Client: Which surface of the target does this binder cover?

Consultant: The target is the UPF0223 protein H1Z91_10450 from Bacillota. The binder, a nanobody, covers its N-terminal loop and a neighbouring helical face that has both hydrophobic and charged side chains. All structures and binding outcomes here are computed, not measured.

Client: The target sequence is: MQEYQYPLDLDWTTDEMVIVMKMWEDLERANEKGINNEAFLKTYQQFKTVVKSIGEEKRLGREFEKASGYSLYRTVQQAKKNPNKNLRMNG

The starting nanobody is: QGQLVESGGGLVQPGGSLRLSCADAGDLSTVLFLAWYRQAPGKERELVARIKLFGSSDYADFVKGRFTISRDNAKSTLYLQMNSLKPEDTAMYYCARLRFWSSRVSAVAYWGQGTRVTVSA

Predicted starting complex, target first:
Amino acid sequence: MQEYQYPLDLDWTTDEMVIVMKMWEDLERANEKGINNEAFLKTYQQFKTVVKSIGEEKRLGREFEKASGYSLYRTVQQAKKNPNKNLRMNG
Amino acid sequence: QGQLVESGGGLVQPGGSLRLSCADAGDLSTVLFLAWYRQAPGKERELVARIKLFGSSDYADFVKGRFTISRDNAKSTLYLQMNSLKPEDTAMYYCARLRFWSSRVSAVAYWGQGTRVTVSA
């Protein structure tokens, strides 16, 4: 069983935390069993409404990659190439 | 904090099925991490299954596809469907809220009271 902590910010409201958690779960799906690219990108758009700065997005993405091995940046780039296809990174 | 209440335990024959439920007087619909643990007589509590807010889940190796964890966020309820039950599944089953995504007992923020499952020939 994998054991890691999700990057969370104590300043987020409950609704914001839910949005960010959706991003982390869909990032895992993309890197494990797969996910529809359009659905993944919709989640990414919602995530950006909470994490608005590019710098903060990079920091959170690196923290998650350190914990899980899954790259937010690379996964988003792959999803954008074929939005109507399913995405499964390295799996 | 909240109060988790399990139900659905009982006495069942080998090969039988049970469905455990867990509810809270508070709201589970936005709780990030929920889990089922069990404790057999003379043993330590062990993770059975765990689930994230949006349904991603995993299982202890001994489950071998026999149990399914699920949550209904609209009903604020956690479930464990247990099929093909064996005598070694006899234990007290606990609902738990996790602080973070870990199988360790130290990750548990708080426990339910437990529901007893007995599987006997």
């Amino acid at each position: 069983m994998q054991e890691y902590q999700y990057p969370l910010d104590l300043d987020w409201t409950t609704d914001e935390m839910v949005i960010v958690m959706k991003m982390w779960e869909d990032l895992e799906r993309a890197n494990e069993k797969g996910i529809n690219n359009e659905a993944f990108l919709k989640t990414y758009q919602q995530f950006k409404t909470v994490v608005k700065s590019i710098g903060e997005e990079k920091r959170l993405g690196r923290e998650f990659e350190k914990a899980s091995g899954y790259s937010l940046y690379r996964t988003v780039q792959q999803a954008k190439k074929n939005p109507n296809k399913n995405l499964r990174m390295n799996g | 904090q909240g109060q988790l209440v399990e139900s659905g335990g009982g006495l069942v024959q080998p090969g039988g099925s049970l469905r455990l439920s867990c509810a809270d007087a508070g709201d589970l619909s936005t709780v990030l991490f929920l889990a089922w643990y069990r404790q057999a007589p003379g043993k330590e509590r062990e993770l059975v299954a765990r689930i994230k807010l949006f349904g991603s889940s995993d299982y202890a190796d001994f489950v071998k596809g026999r149990f399914t964890i699920s949550r209904d966020n609209a009903k604020s309820t956690l479930y464990l469907q247990m099929n093909s039950l064996k005598p070694e599944d006899t234990a007290m089953y606990y609902c738990a809220r996790l602080r973070f995504w870990s199988s360790r007992v130290s990750a548990v923020a708080y426990w339910g009271q437990g529901t007893r499952v007995t599987v006997s020939a």

How should I read the positions and comparisons?

Consultant: Numbering is sequential along each chain, rather than by an antibody scheme. Substitutions are always in the binder. Each step is compared with the baseline, the best design so far, and only improvements are carried forward.

Client: Were the binder to carry F100V, how would it fare against the starting design?

Consultant: Likely on par, so the baseline stays. This CDR3 position rests against the target's Q5 with either side chain, which suggests that the contact does not need an aromatic ring.

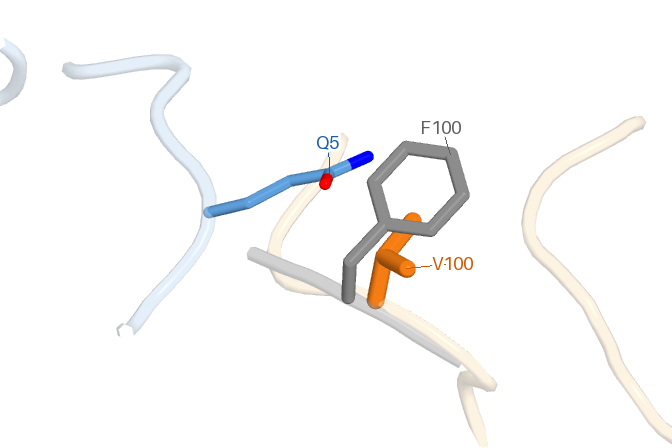
F100V beside target Q5, with the old side chain gray, the new one orange and target residues blue. The close-ups each come from a single predicted structure, whose polar contacts are dashed; a bond that most other predictions lack is treated as absent in the text.

Client: Does the S103Y variant still hold onto the target as well as before?

Consultant: Yes, and it is predicted to hold better. In CDR3, serine hydrogen-bonds to target E3, whereas tyrosine lies against target M1. Binder S102 also settles against E3, while binder L32 leaves target M17. A broad ring on methionine's nonpolar side chain may be worth more than the lost hydrogen bonds. S103Y joins the baseline.

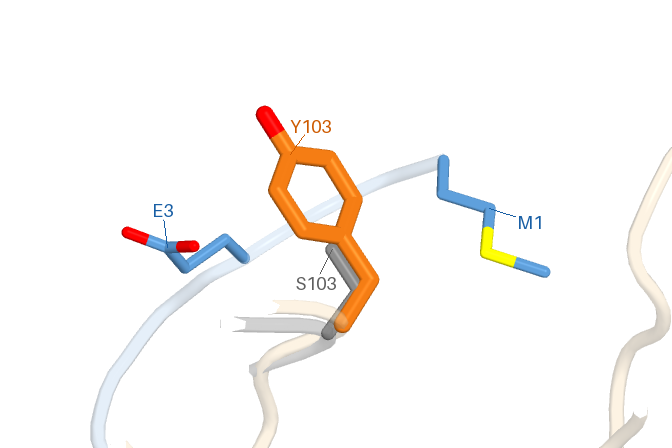
S103Y with target M1 and E3.

Client: True or false: compared with the baseline, D58N changes binding very little.

Consultant: False; predicted binding deteriorates sharply. Either residue at this CDR2 position only grazes target M1, and binder Y103 gains a contact with target E3. The substitution removes a negative charge, but the contacts do not explain the drop.

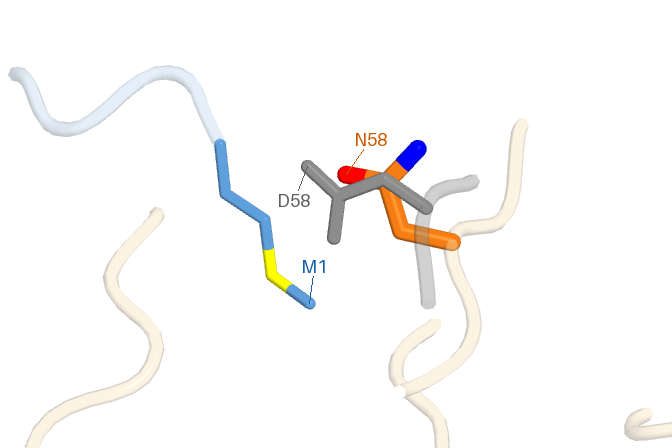
D58N near target M1.

Client: I'm deciding whether to order L32I+R104E. Does it bind better or worse than the baseline?

Consultant: Far worse, by prediction. In CDR1, I32 keeps target M21 and adds Y6. In CDR3, R104's salt bridge to target E3 disappears, and binder F33, L47 and R50 lose contacts too. Placing an acid near E3 is a plausible cause, though the two substitutions cannot be judged separately.

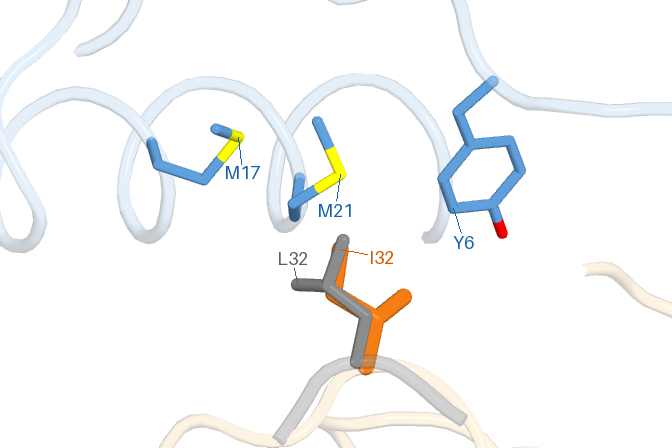
L32I with target Y6, M17 and M21.

Client: How would a binder carrying Y103K fare?

Consultant: Likely far worse than the baseline. Tyrosine leans on target M1, while the lysine variant has no reliable placement on the target. A flexible, charged side chain is probably a poor replacement for a ring against methionine.

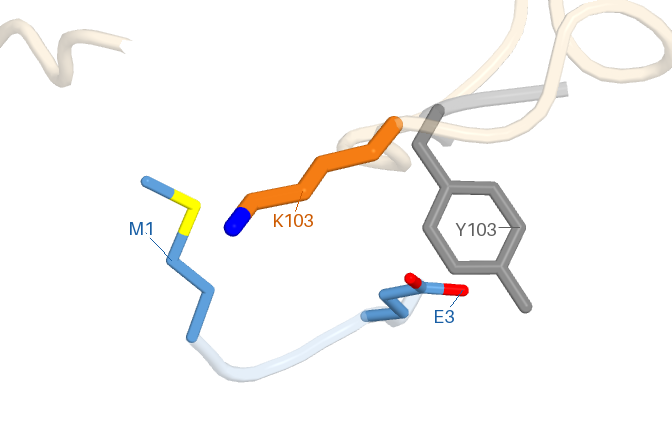
Y103K with target M1 and E3.

Client: Does S56Q hold on as well as the baseline?

Consultant: No, it is expected to hold less well. The CDR2 serine hydrogen-bonds to target E25 and R29. Glutamine touches both and keeps the backbone bond to E25, but loses the side-chain bonds. The short hydroxyl seems better placed for these charged partners than a longer amide.

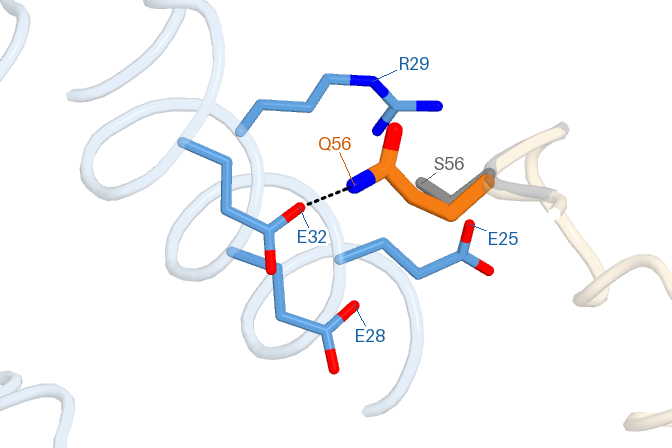
S56Q among target E25, E28, R29 and E32.

Client: True or false: S102Y makes little difference to binding.

Consultant: False; modelled binding deteriorates. This CDR3 serine hydrogen-bonds to target E3, which tyrosine only brushes. Binder W101 loses its backbone pairing with target Y4, and binder R104 its salt bridge to E3. New contacts appear, including a bridge from binder R50 to E3, but apparently do not make up for disturbing the loop.

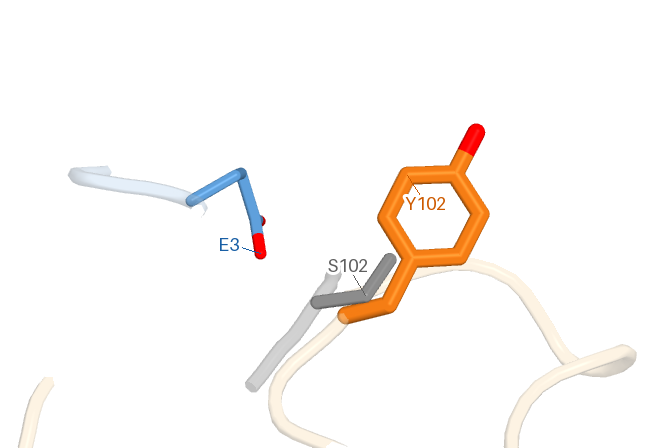
S102Y beside target E3.

Client: Is R50G worth ordering: better or worse than the baseline?

Consultant: Worse; predicted binding drops. The CDR2 arginine touches target M1 and hydrogen-bonds to the backbone of target Q2, while glycine makes no lasting contact. Binder D58 and W101 pick up contacts with M1, but binder F100 loses target Q5. Arginine's reach probably helps secure the target's N-terminus.

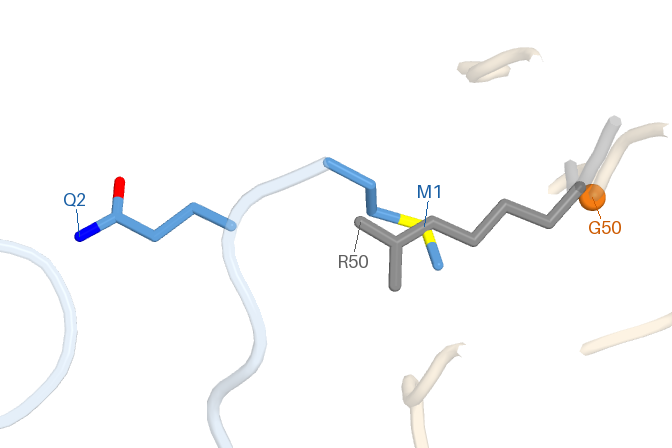
R50G with target M1 and Q2.

Client: Were the binder to carry F54Y+S56Y, how would it compare?

Consultant: Likely far worse. In the baseline's CDR2, F54 nestles among target V18, M21, K22 and E25, and S56 bonds to E25 and R29. The variant cannot be placed with confidence. Enlarging both side chains may crowd the helix, but neither can be blamed alone.

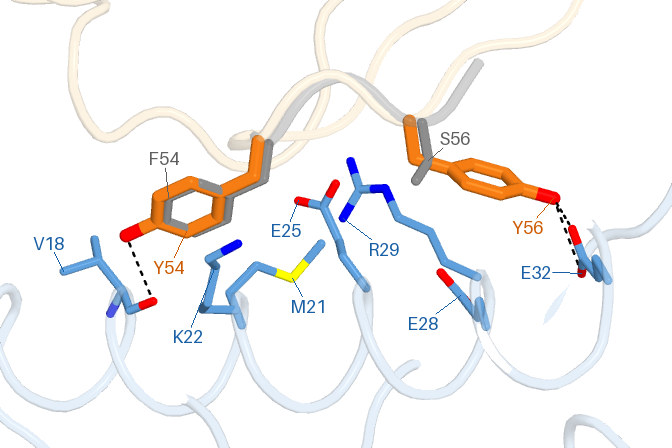
F54Y+S56Y with target V18, M21, K22, E25 and R29.

Client: Does L32V+Y103T keep the baseline's hold on the target?

Consultant: No, its computed hold is much weaker. V32 keeps target M21 and adds Y6 and M17, and T103 still meets target M1. Elsewhere, binder F33 and K52 lose M21, and binder S56 loses its bond to target R29. Threonine may cover methionine less well than tyrosine does, but its share of the loss is unknown.

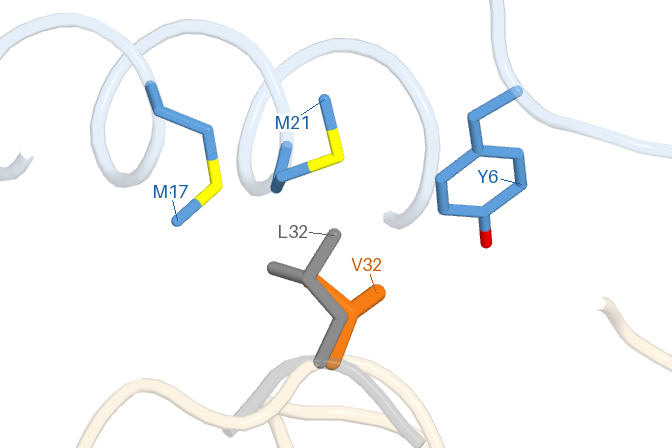
L32V with target Y6, M17 and M21.

Client: True or false: F100Y changes binding very little.

Consultant: True, as predicted here, and the baseline stays. Tyrosine sits against target Q5 as phenylalanine does, and binder L32 regains target M17. Together with the valine result, this suggests some freedom in side-chain size and shape next to Q5.

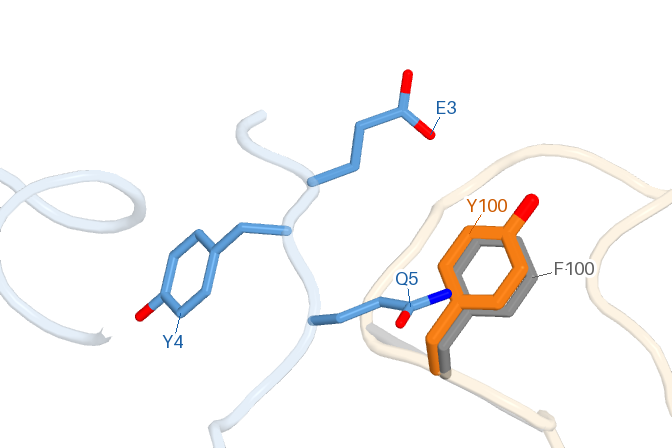
F100Y with target E3, Y4 and Q5.

Client: I'm considering an order for F33L+F100I. Better or worse?

Consultant: Better; predicted binding improves. In CDR1, L33 keeps target Y6 but gives up M21, while I100 stays against target Q5. Binder L32 gains target M17, and binder Y103 gains target E3. Smaller aliphatic side chains may let the loops settle more comfortably, though neither substitution is tested alone. Both enter the baseline.

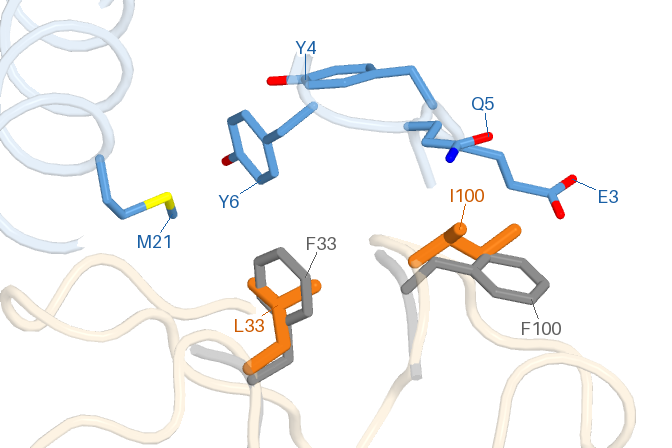
F33L+F100I with target E3, Y4, Q5, Y6 and M21.

Client: How would K52R fare against that baseline?

Consultant: Likely better. The CDR2 lysine hydrogen-bonds to target Y6 and forms a salt bridge with E28. Arginine keeps both, and adds a hydrogen bond to target Y4 and a bridge to E32, though it no longer touches M21. Binder G55 and S56 gain backbone bonds to target E25. Arginine's broad, charged tip appears well suited to linking the target's loop tyrosines with its helical acids. K52R is carried forward.

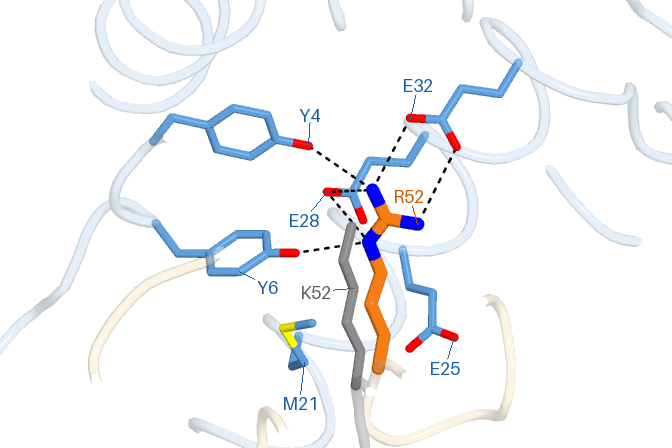
K52R among target Y4, Y6, M21, E25, E28 and E32.

Client: Does R52Q still hold on as well?

Consultant: No, it is predicted to hold far less well. Arginine engages target Y4, Y6, E28 and E32, whereas the glutamine variant has no dependable bound arrangement. Glutamine can hydrogen-bond, but lacks the reach and positive charge of lysine and arginine, which this acidic patch seems to need.

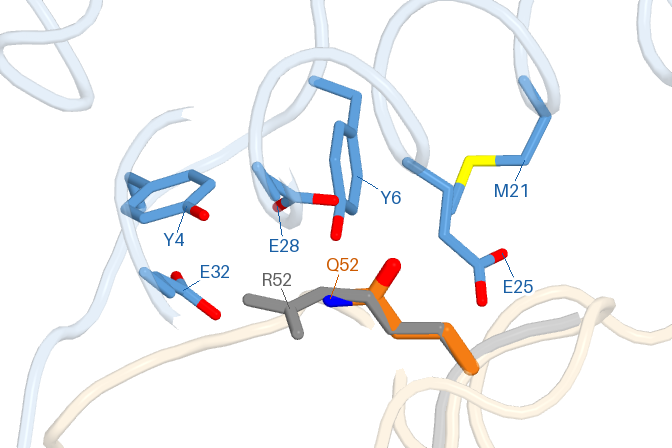
R52Q laid onto the earlier design's pose, with target Y4, Y6, E25, E28 and E32.

Client: True or false: S102T leaves binding much as it is.

Consultant: False; computed binding deteriorates greatly. Serine fits against target E3 and bonds to it. Threonine retains a hydroxyl, yet the variant's position on the target becomes uncertain. Since tyrosine also does worse, there may be little room here for bulk, especially a branch close to the backbone.

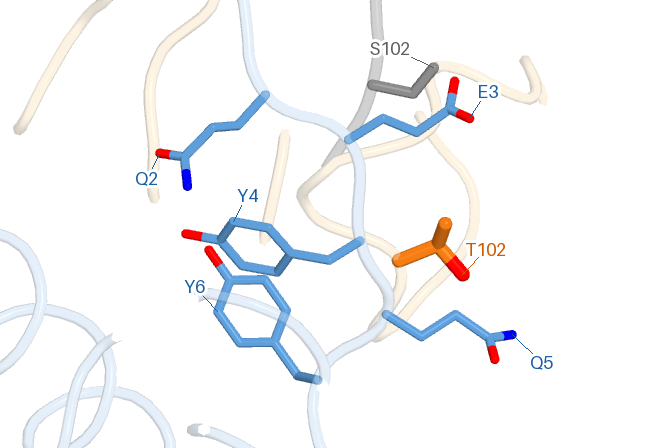
S102T overlaid on the earlier design's pose, with target Q2 through Y6.

Client: If I order T30Y, should I expect better or worse binding?

Consultant: Neither; the prediction is about the same, so T30 stays. Both side chains at this CDR1 position touch target T14 and V18, while binder L53 loses target M21 in the variant. There seems to be room for a ring, but no net benefit.

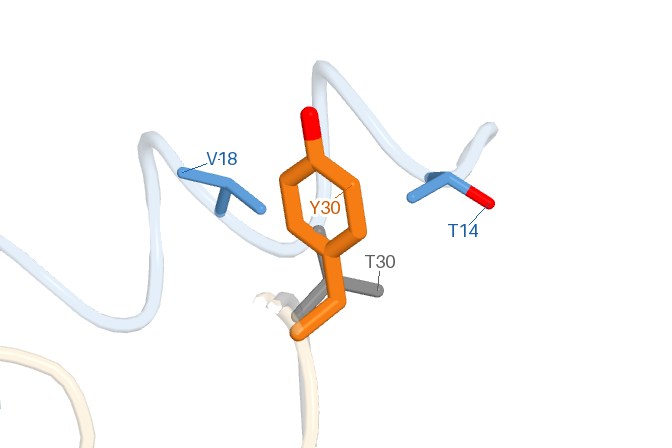
T30Y beside target T14 and V18.

Client: Were the binder to carry W101K, how would it do?

Consultant: Likely far worse than the baseline. The CDR3 tryptophan pairs backbone to backbone with target Y4 and lies against Y4 and Y6. With lysine, no trustworthy complex emerges. Lysine has the same backbone groups, so the large ring is probably what holds this stretch against the tyrosines.

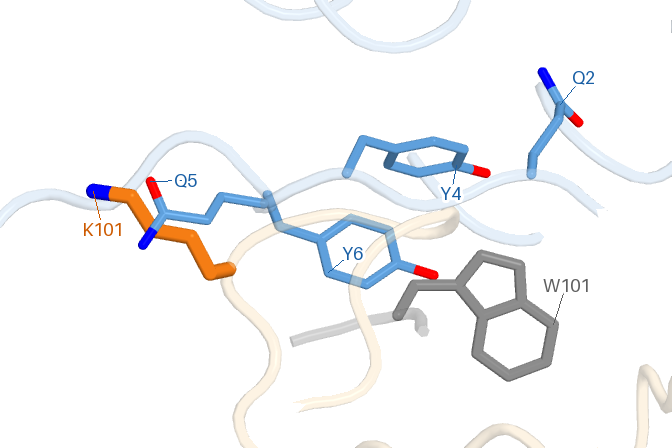
W101K laid onto the earlier design's pose, with target Q2, Y4, Q5 and Y6.

Client: Does the F54D variant hold the target as well as the baseline does?

Consultant: No, its expected hold is far weaker. Phenylalanine covers target V18, K22 and E25, with its backbone bonded to E25 and R29. The aspartate variant cannot be positioned reliably. It presumably sacrifices nonpolar coverage while bringing a negative charge close to E25.

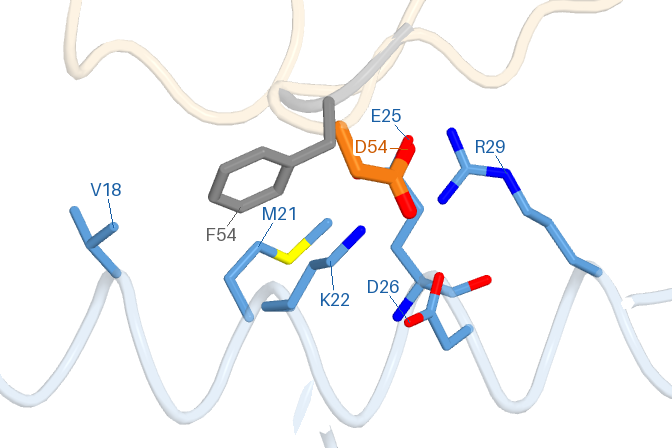
F54D overlaid on the earlier design's pose, with target V18, M21, K22, E25, D26 and R29.

Client: True or false: I100G has little effect on binding.

Consultant: False; predicted binding falls steeply. Isoleucine rests on target Q5, and the glycine variant has no convincing placement. Phenylalanine, valine and tyrosine all maintain that contact too, so the position seems to need some bulk. Glycine may also make CDR3 too flexible.

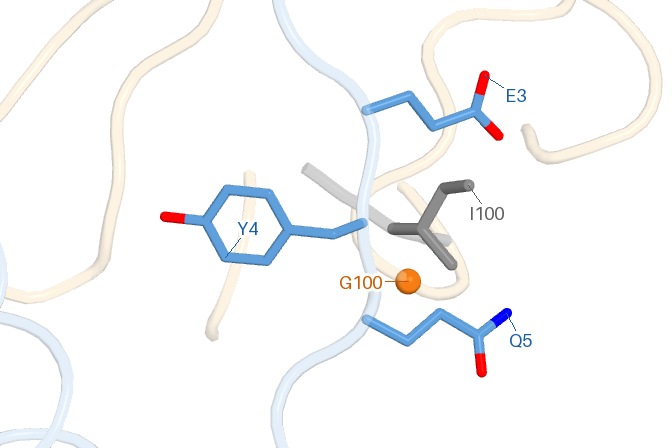
I100G laid onto the earlier design's pose, with target E3, Y4 and Q5.

Client: Which design comes out best overall?

Consultant: The one carrying F33L+K52R+F100I+S103Y. It is predicted to bind far better than the start, and its interface is modelled with confidence.

Its sequence is: QGQLVESGGGLVQPGGSLRLSCADAGDLSTVLLLAWYRQAPGKERELVARIRLFGSSDYADFVKGRFTISRDNAKSTLYLQMNSLKPEDTAMYYCARLRIWSYRVSAVAYWGQGTRVTVSA

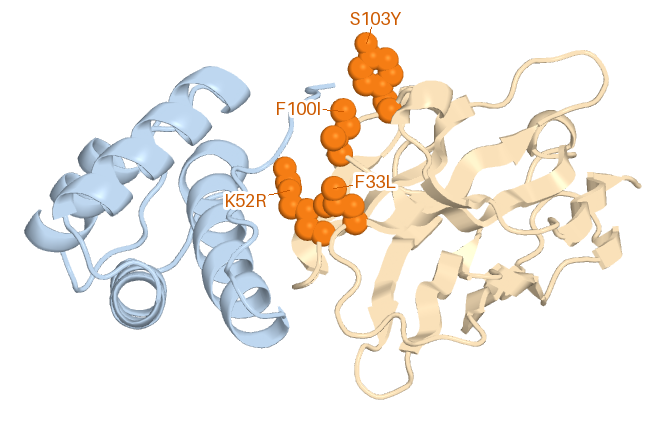
The whole final complex, with the target pale blue, the binder pale orange and the side chains of F33L+K52R+F100I+S103Y as orange spheres.

Client: What does this target want from a binder?

Consultant: On the helical face, the predictions favor a long, positive side chain at binder position 52, with arginine best at joining target E28 and E32 to Y4 and Y6. Beside it, the binder's hydrophobic L53 and F54 cover the area around target V18, and its small S56 bonds to target E25.

Along the target's N-terminal loop, they favor binder W101 against Y4 and Y6, binder Y103 against M1, and binder R50 reaching the backbone of Q2. Target E3 is met by binder S102 and R104, although the evidence for R104, like that for L33, comes only from paired substitutions. Binder position 100 accepts aliphatic or aromatic bulk, and position 30 takes threonine or tyrosine.

In the binder, the predictions argue against enlarging S56 or S102, neutralizing R52 or D58, putting charged residues in place of the rings at 54, 101 and 103, and cutting position 50 or 100 back to glycine.